# Reshaping a minibinder against flavodoxin

A phenylalanine sits in a loop of flavodoxin, offering its aromatic ring to a 91-residue minibinder. Nearby, a helical patch rich in methionine and other nonpolar residues completes the site.

Target sequence: MKTLVTYMSQTGNTKKIAEAIYGELEGEKDIKPITEVKDLQGYDLAFIGFPIMQFDIPPVVKDFVSANTSGKKIAIFMTHAVPEGFEAIHSWTGSYEQAAAGADILGKFDCQGELAQPIIDMLLKADDPQMKAFGEMGPSTKGQPDESRVQKAKAFAKEVQAKV

Starting binder: RIEVEITDDRIRATATFRYEDRERVFIGSVPRALLREGEPLVNEPEISYSPDVNALFAFMKDGDELYVAVLVRNLDGEAVGIAFHETDLNQ

In silico complex, binder last:
């Protein structure tokens, strides 16, 4: 069995989780940014990771999944900059399930990542109480994904790999 | 999904938000001349294709970067989504 961990990451949040998953996997494994992966030939399992920051998955990830995952076993991991438990996180599920319609999705994982300081500053200054409230939660995202989230990602990797 | 178009005169953001299995679209816009360094401008969408949720846009420049936030609320005023976009102001 050979496993790929592939990811898109702009701020390092998703890469941190990808590295945790990779380190926990047993057997033959590779880790590569999604732009370095042509297809999934030779892999029995692929973990595909990306940030969610714009109500949807990134187009480069959607295109990769649509083109390459039919008939494959995959797992999905996501990072986002909103507080955990925020309902909208779950509204994004349909987009990547449609893109991966021919795949066997063995698991899904998400966790909070660090929110960029300019975004925190913008929210705190915005003339709207709810935007200010999100900005006030921004400092609590510093250091995310933390060790607790890293351990949950490792547990996720083991759980998914046991299904193959 | 947030898509941003920047012209000499205006900044326009199109937010597509999937809610209860249907897409809603909001278009927010600000005149470029009204942006001040590090000061967000907040406004309601100029165009809304949604019967059941509303959006609020914030636009802020910081150096050569443009930051956009979109907050989506249900009819009771509760936040049901928030998203962010960063792009080069000189795209």
């Amino acid at each position: 069995m050979k496993t790929l961990v592939t990811y898109m990451s702009q701020t390092g949040n998703t890469k941190k989780i990808a590295e945790a998953i990779y380190g926990e996997l047993e057997g033959e494994k590779d880790i590569k940014p999604i732009t370095e992966v042509k297809d999934l030939q030779g892999y029995d399992l692929a973990f595909i990771g990306f940030p969610i920051m714009q109500f949807d998955i990134p187009p480069v990830v959607k295109d990769f999944v649509s083109a390459n995952t039919s008939g494959k076993k995959i797992a999905i991991f996501m990072t986002h900059a909103v507080p955990e438990g925020f309902e909208a996180i779950h509204s994004w599920t349909g987009s990547y399930e449609q893109a991966a319609a021919g795949a066997d999705i063995l698991g899904k994982f998400d966790c909070q990542g660090e929110l960029a300081q300019p975004i925190i500053d913008m929210l705190l200054k915005a003339d709207d109480p709810q935007m200010k409230a999100f900005g006030e939660m921004g400092p609590s995202t510093k250091g995310q994904p933390d060790e607790s989230r890293v351990q949950k990602a490792k547990a996720f990797a083991k759980e998914v790999q046991a299904k193959v | 999904r947030i898509e941003v178009e920047i012209t000499d005169d205006r900044i326009r953001a199109t937010a597509t938000f999937r809610y209860e299995d249907r897409e809603r679209v909001f278009i927010g816009s600000v005149p470029r001349a009204l942006l001040r360094e590090g000061e967000p401008l907040v406004n309601e969408p100029e165009i809304s294709y949604s019967p059941d949720v509303n959006a609020l846009f914030a636009f802020m420049k910081d150096g050569d970067e443009l930051y956009v936030a979109v907050l989506v609320r249900n009819l009771d005023g509760e936040a049901v989504g928030i998203a962010f976009h960063e792009t080069d102001l000189n795209q």

That ring is the target's Phe55, which meets binder Phe17, Val70, Val72 and Ala83. Each variant below is compared with the parent, the best design so far. All structures and changes in binding are computed predictions, not measurements.

## 1. Arg1→Met

Binder Arg1 forms a backbone hydrogen bond with target Gln54 and lies near target Lys62. Predicted binding improves with methionine, and this variant becomes the parent. The backbone bond survives, though binder His85 stops packing on Gln54. Removing a positive charge beside the lysine probably relieves repulsion.

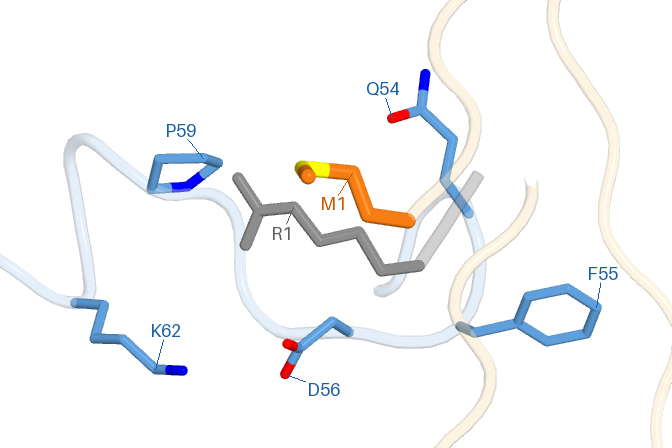
Arg1→Met, with the old side chain gray, the new one orange, and target Gln54, Phe55 and Lys62 blue. Each close-up shows one of several predicted models, with close polar atoms joined by dashes; a bond that most other predictions lack is treated as absent in the text.

## 2. Ile2→Tyr, Pro40→Tyr, His85→Tyr

Binder Ile2 and His85 contact target Gln54, while Pro40 rests on target Met122 and Lys125. The variant is predicted to bind worse and is dropped. Tyr40 hydrogen-bonds to the target backbone at Lys125 and Asp127, but Tyr2 loses steady contact and Tyr85 trades a hydrogen bond for packing. The losses around Gln54 may outweigh the gains.

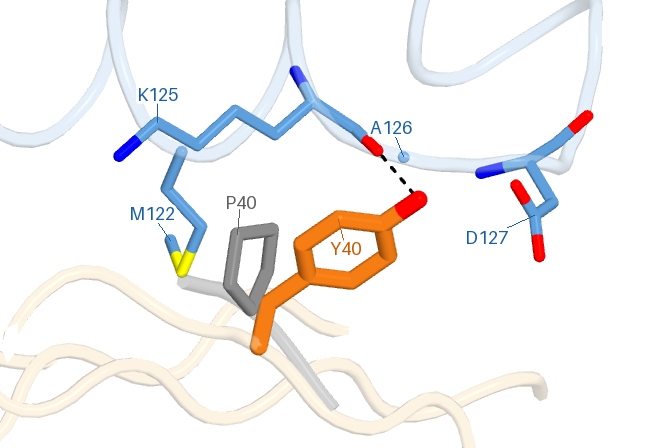
Pro40→Tyr beside target Met122, Lys125, Ala126 and Asp127.

## 3. Leu71→Val, Ala79→Arg, His85→Lys

Binder Leu71 touches target Gln130 and Met131, Ala79 touches target Phe134, and His85 hydrogen-bonds to target Gln54. Predicted binding is stronger, so all three swaps are carried forward. Val71 keeps Met131, Arg79 keeps Phe134, and Lys85 packs against Gln54. Binder Ala69 now reaches target Met122, and binder Phe84 reaches Phe134. This suggests a closer nonpolar fit, though no single swap can be credited.

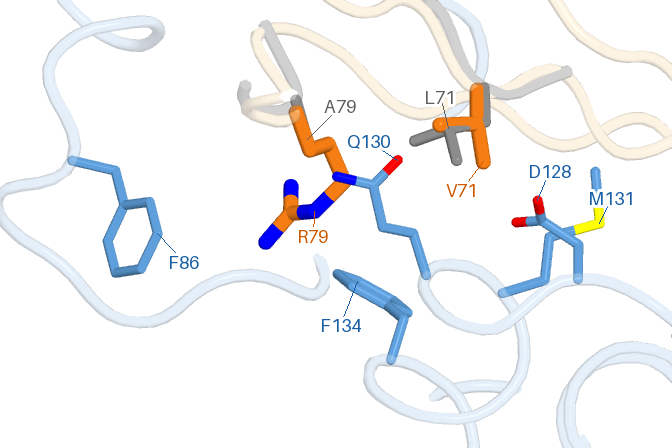
Leu71→Val and Ala79→Arg near target Gln130, Met131 and Phe134.

## 4. Asp62→Glu

Binder Asp62 only grazes target Pro118. Glutamate reduces predicted binding, and the parent stays. The longer side chain packs on Pro118, but the binder's first strand loses its backbone bonds to target Gln54, and Phe17 leaves target Phe55. A small local gain seems to come with a costly shift elsewhere.

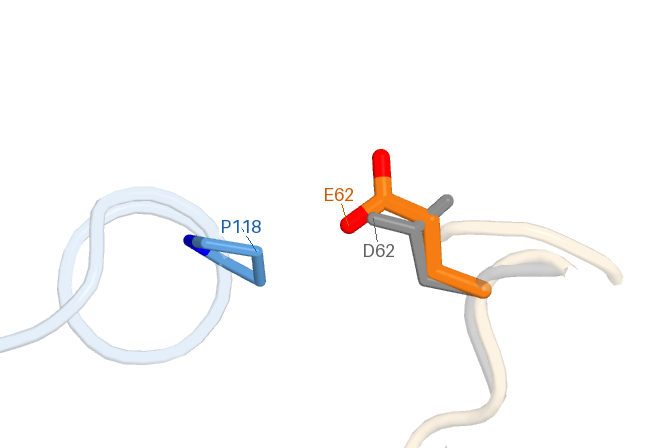
Asp62→Glu beside target Pro118, with the old binder laid onto the new pose.

## 5. Ala58→Leu, Ala69→Leu, Ala83→Pro

These binder alanines face the target's Met131, Met122 and Gln54–Phe55 pair, respectively. Predicted binding is far weaker, and the variant is discarded. No reliable arrangement of the complex emerges. The leucines may crowd the methionines, and proline may disrupt its strand.

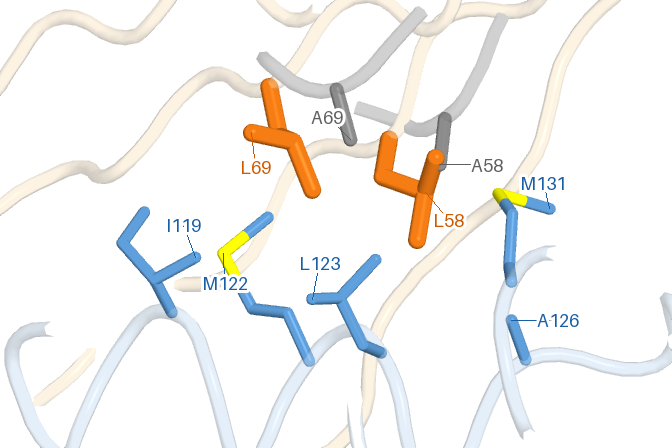
Ala58→Leu and Ala69→Leu near target Met122, Leu123 and Met131.

## 6. Pro40→Glu, Val70→Lys, Gly81→Ile

Binder Pro40 lies against target Met122, Lys125 and Ala126. Val70 packs on target Phe55, which Gly81 just brushes. This variant is expected to be a much weaker binder and is set aside. Its placement is uncertain, but added charge and bulk beside the ring are plausible causes.

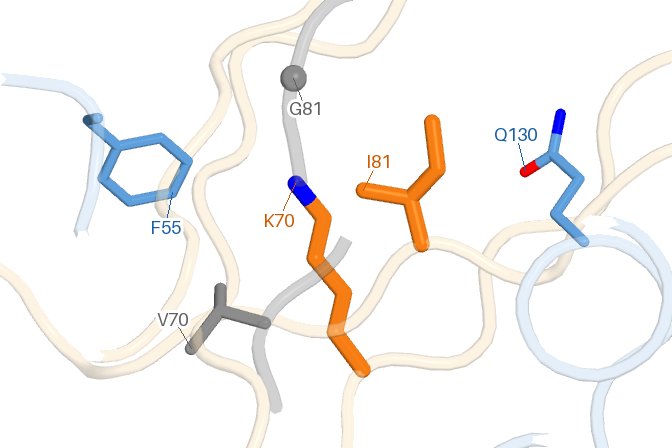
Val70→Lys and Gly81→Ile near target Phe55 and Gln130, with the variant laid onto the earlier design's pose.

## 7. Pro40→Asp, Val70→Glu, Phe84→Val

Besides changing binder Pro40 and Val70, this variant replaces Phe84, which packs among target Leu115, Ile119, Leu123 and Phe134. Predicted binding falls sharply, leaving the parent in place. The complex has no dependable model. Valine would probably underfill the pocket, while glutamate would put a charge against target Phe55.

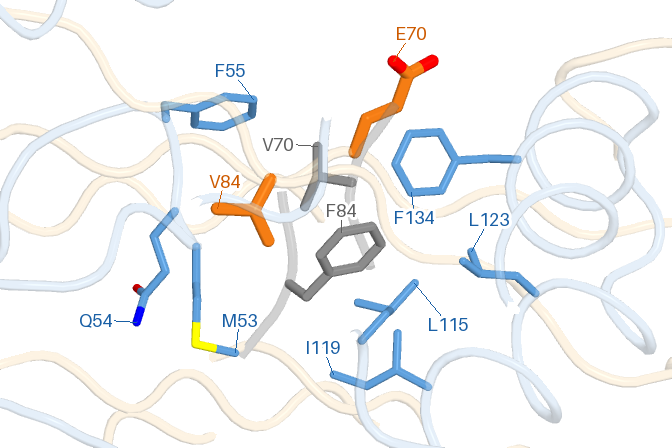
Phe84→Val and Val70→Glu near target Phe55, Ile119, Leu123 and Phe134, with the variant laid onto the earlier design's pose.

## 8. Lys85→Arg

Binder Lys85 rests against target Gln54. Predicted binding is essentially unchanged, so lysine stays. Arginine makes the same contact, as might be expected of another long, positive side chain.

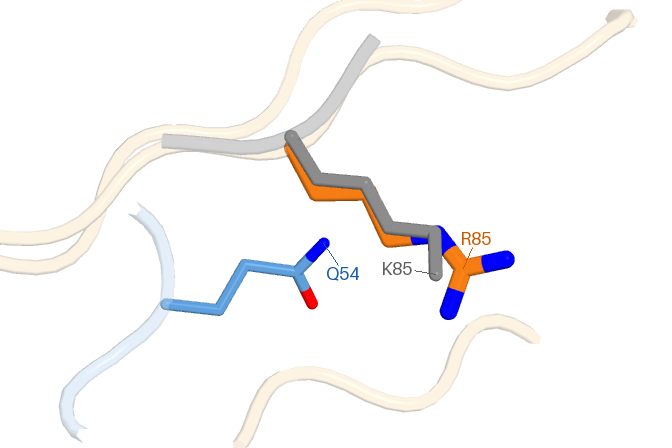
Lys85→Arg beside target Gln54.

## 9. Asp62→Tyr, Arg79→Trp, Phe84→Asn

Binder Asp62 skims target Pro118, Arg79 lies on target Phe134, and Phe84 fills the nonpolar pocket. The variant is inferior by the score and is not kept. Tyr62 finds no steady partner, while Trp79 adds target Phe86 and Gln130. Asn84 retains the backbone bond to target Met53 but packs only on Ile119. The emptier pocket likely costs more than tryptophan adds.

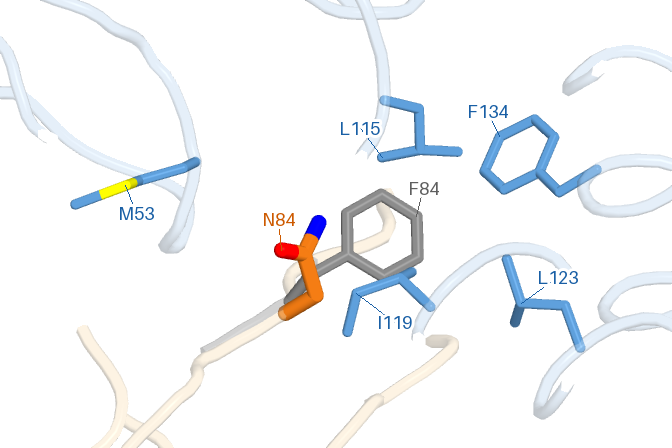
Phe84→Asn among target Met53, Leu115, Ile119, Leu123 and Phe134.

## 10. Ala58→Val, Arg73→Met, Glu78→Arg

Binder Ala58 touches target Met131. Arg73 forms a salt bridge with target Asp128 and a hydrogen bond with target Gln130, which Glu78 grazes. Predicted binding is greatly reduced, and the parent stands. Val58 adds contact with target Met122, Arg78 has no lasting contact, and Met73 keeps only packing on Gln130. Losing the polar bonds of Arg73 is a likely cause, although crowding at position 58 could contribute.

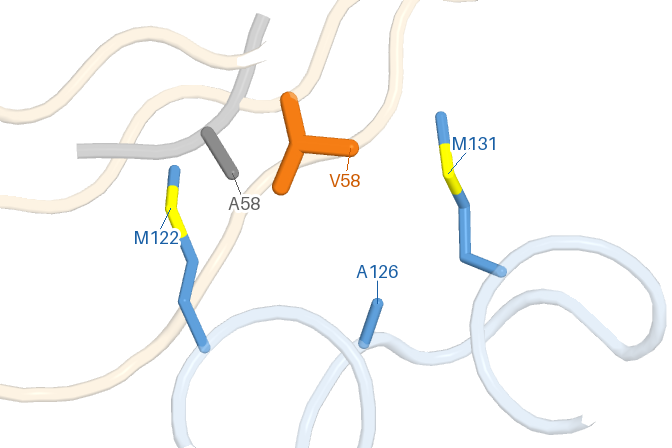
Ala58→Val near target Met122, Ala126 and Met131.

## 11. Val42→Glu, Asn43→Val, Val68→Leu

Binder Val42 packs on target Ala126, Asn43 has no steady target contact, and Val68 brushes target Met122. The variant is predicted to bind better and becomes the parent. Glu42 hydrogen-bonds to the backbone of target Asp127 and Asp128, which may outweigh the nearby negative charge of Asp127. Val43 and Leu68 add no contacts but could act indirectly. Elsewhere, binder Ile2 and Lys85 gain interactions with target Gln54, while Pro40 and Ala69 lose some packing.

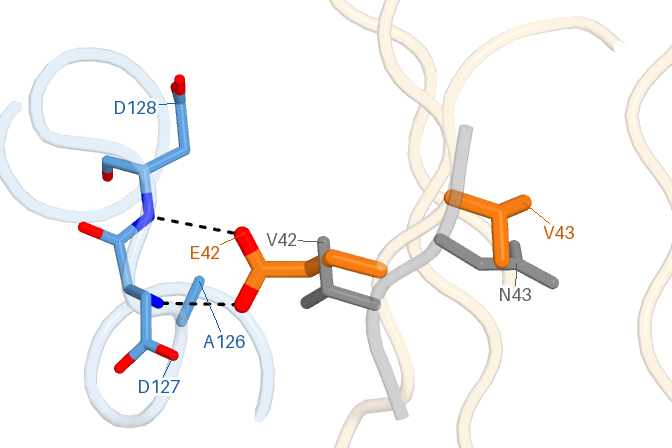
Val42→Glu and Asn43→Val near target Ala126, Asp127 and Asp128.

## 12. Phe17→Met, Gly38→Asp, Met60→Lys

Binder Phe17 touches target Phe55, the Gly38 backbone hydrogen-bonds to target Lys125, and Met60 packs on target Met122. Predicted binding hardly moves, and the swaps are not adopted. Those contacts persist, while Asp38 adds a salt bridge with Lys125 and Lys60 bonds to the backbone of target Pro118. Such polar gains may only repay the cost of displacing water.

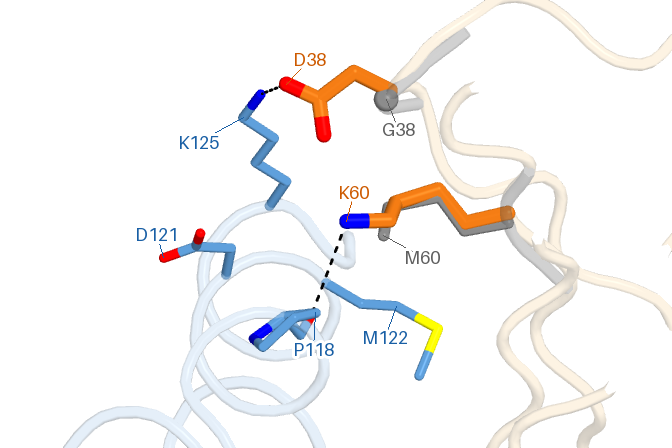
Met60→Lys and Gly38→Asp near target Pro118, Met122 and Lys125.

## 13. Ala83→Met

Binder Ala83 sits against target Gln54 and Phe55. With methionine, predicted binding is much weaker, so alanine remains. Met83 keeps only Gln54, binder Val70 and Val72 lose Phe55, and binder Phe84 loses its backbone bond to target Met53. The larger side chain appears to wedge this loop away.

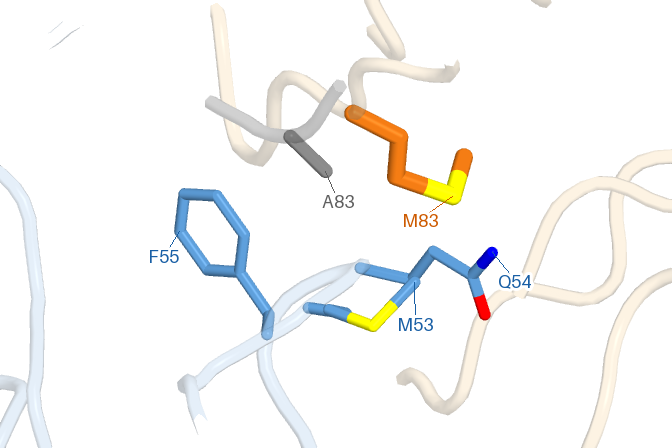
Ala83→Met beside target Met53, Gln54 and Phe55.

## 14. Tyr67→Leu

Binder Tyr67 covers target Pro118, Ile119 and Met122. The variant is about level by the score, and tyrosine stays. Leucine gives up Ile119, while binder Pro40 and Ala69 gain packing and Arg79 forms a salt bridge with target Glu87. These adjustments may offset the smaller side chain.

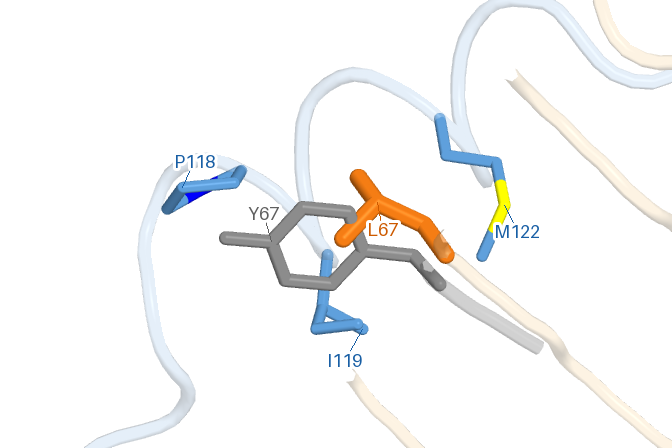
Tyr67→Leu against target Pro118, Ile119 and Met122.

## 15. Phe17→Trp

Binder Phe17 packs on target Phe55. Tryptophan leaves predicted binding much the same and is not retained. It still meets Phe55, suggesting room for different nonpolar shapes. Binder Asp21 gains a hydrogen bond to target Gln98, while Lys85 loses its bond to target Gln54.

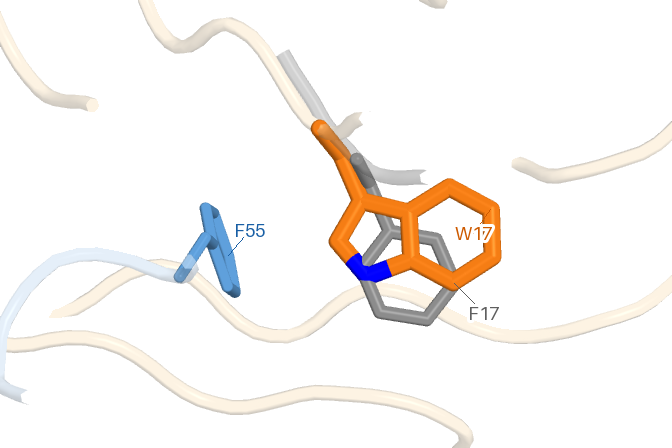
Phe17→Trp beside target Phe55.

## 16. Tyr67→Gly, Ala69→Lys, Phe84→Tyr

Binder Tyr67 covers the target helix around Ile119, Ala69 lightly touches target Met122, Leu123 and Met131, and Phe84 occupies the pocket. The variant is predicted to bind far worse and is dropped. No trustworthy complex results. Glycine removes packing, while lysine and tyrosine bring polar groups into nonpolar surroundings, so any of them could be responsible.

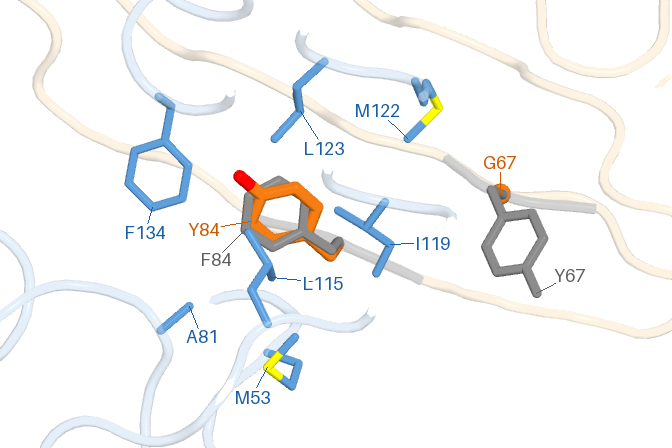
Phe84→Tyr and Tyr67→Gly near target Met53, Ile119, Met122 and Phe134, with the variant laid onto the earlier design's pose.

## 17. Leu56→His

Binder Leu56 lies on target Asp128 and Met131. Predicted binding is about equal with histidine, so the parent is kept. Both contacts remain, and binder Ala69 gains Met131. This partly polar spot seems to accept either side chain.

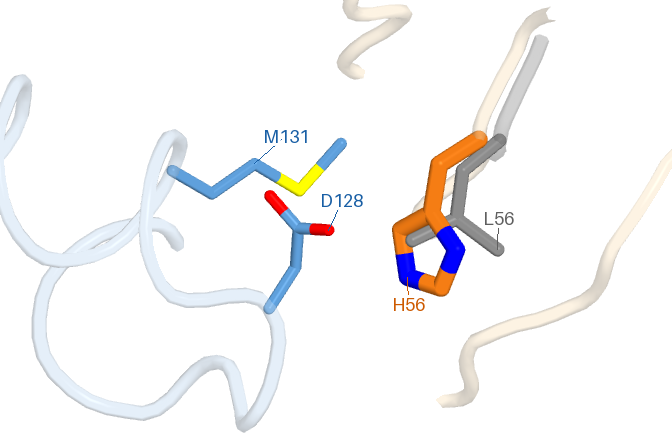
Leu56→His beside target Asp128 and Met131.

## 18. Pro40→Val, Val80→Leu, Ile82→Val

Binder Pro40 touches target Lys125, Val80 grazes target Ala88, and Ile82 packs on target Phe134. There is little change in predicted binding, and the parent stays. Val40 adds target Met122, Leu80 remains peripheral, and Val82 keeps Phe134. These mild nonpolar swaps apparently preserve the fit.

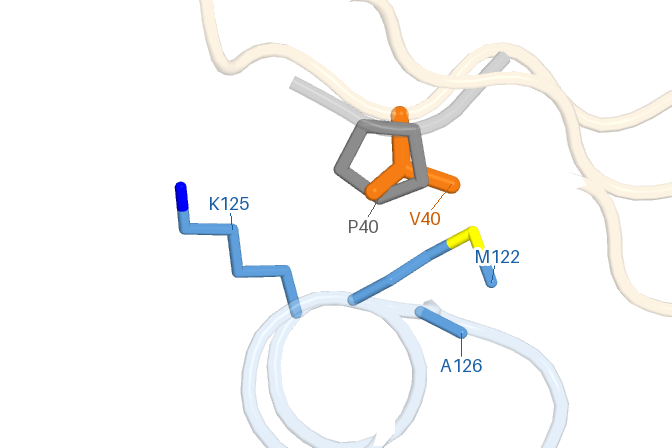
Pro40→Val near target Met122, Lys125 and Ala126.

## What the predictions favor

The best design is variant 11, carrying Arg1→Met, Val42→Glu, Asn43→Val, Val68→Leu, Leu71→Val, Ala79→Arg and His85→Lys. Its interface is confidently modelled, and its predicted binding is far stronger than the starting binder's.

Final binder: MIEVEITDDRIRATATFRYEDRERVFIGSVPRALLREGEPLEVEPEISYSPDVNALFAFMKDGDELYLAVVVRNLDGERVGIAFKETDLNQ

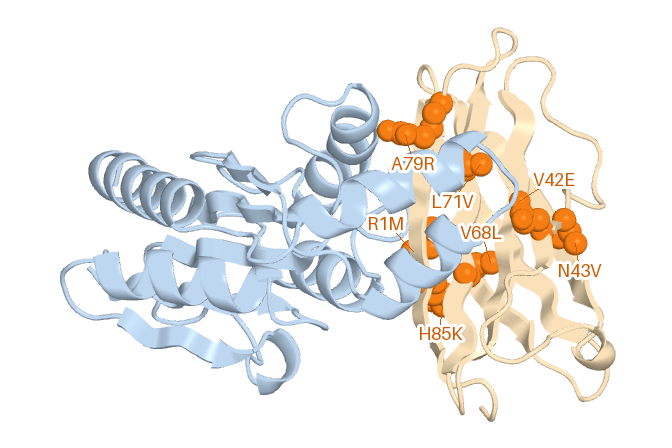
The final complex, with the target pale blue, the binder pale orange, and side chains that differ from the start as orange spheres.

Around target Phe55, the predictions favor nonpolar binder residues at 17, 70 and 72, and a small one at 83. They also favor intact backbone bonds to target Met53 and Gln54, with uncharged methionine at binder position 1, near target Lys62.

Against the target's helices, the preferred binder has phenylalanine at 84, tyrosine or leucine at 67, and alanine at 58 and 69. At the target's acidic loop, it pairs Arg73 with the side chain of Asp128 and Glu42 with the backbone. Binder positions 17, 56 and 85 allow some variety.

The clearest things to avoid are bulk at binder position 83 and, less severely, glutamate at 62. Charge at 69 or 70, larger residues at 58, and replacement of Arg73 or Phe84 also look unfavorable, though these were tested only alongside other swaps.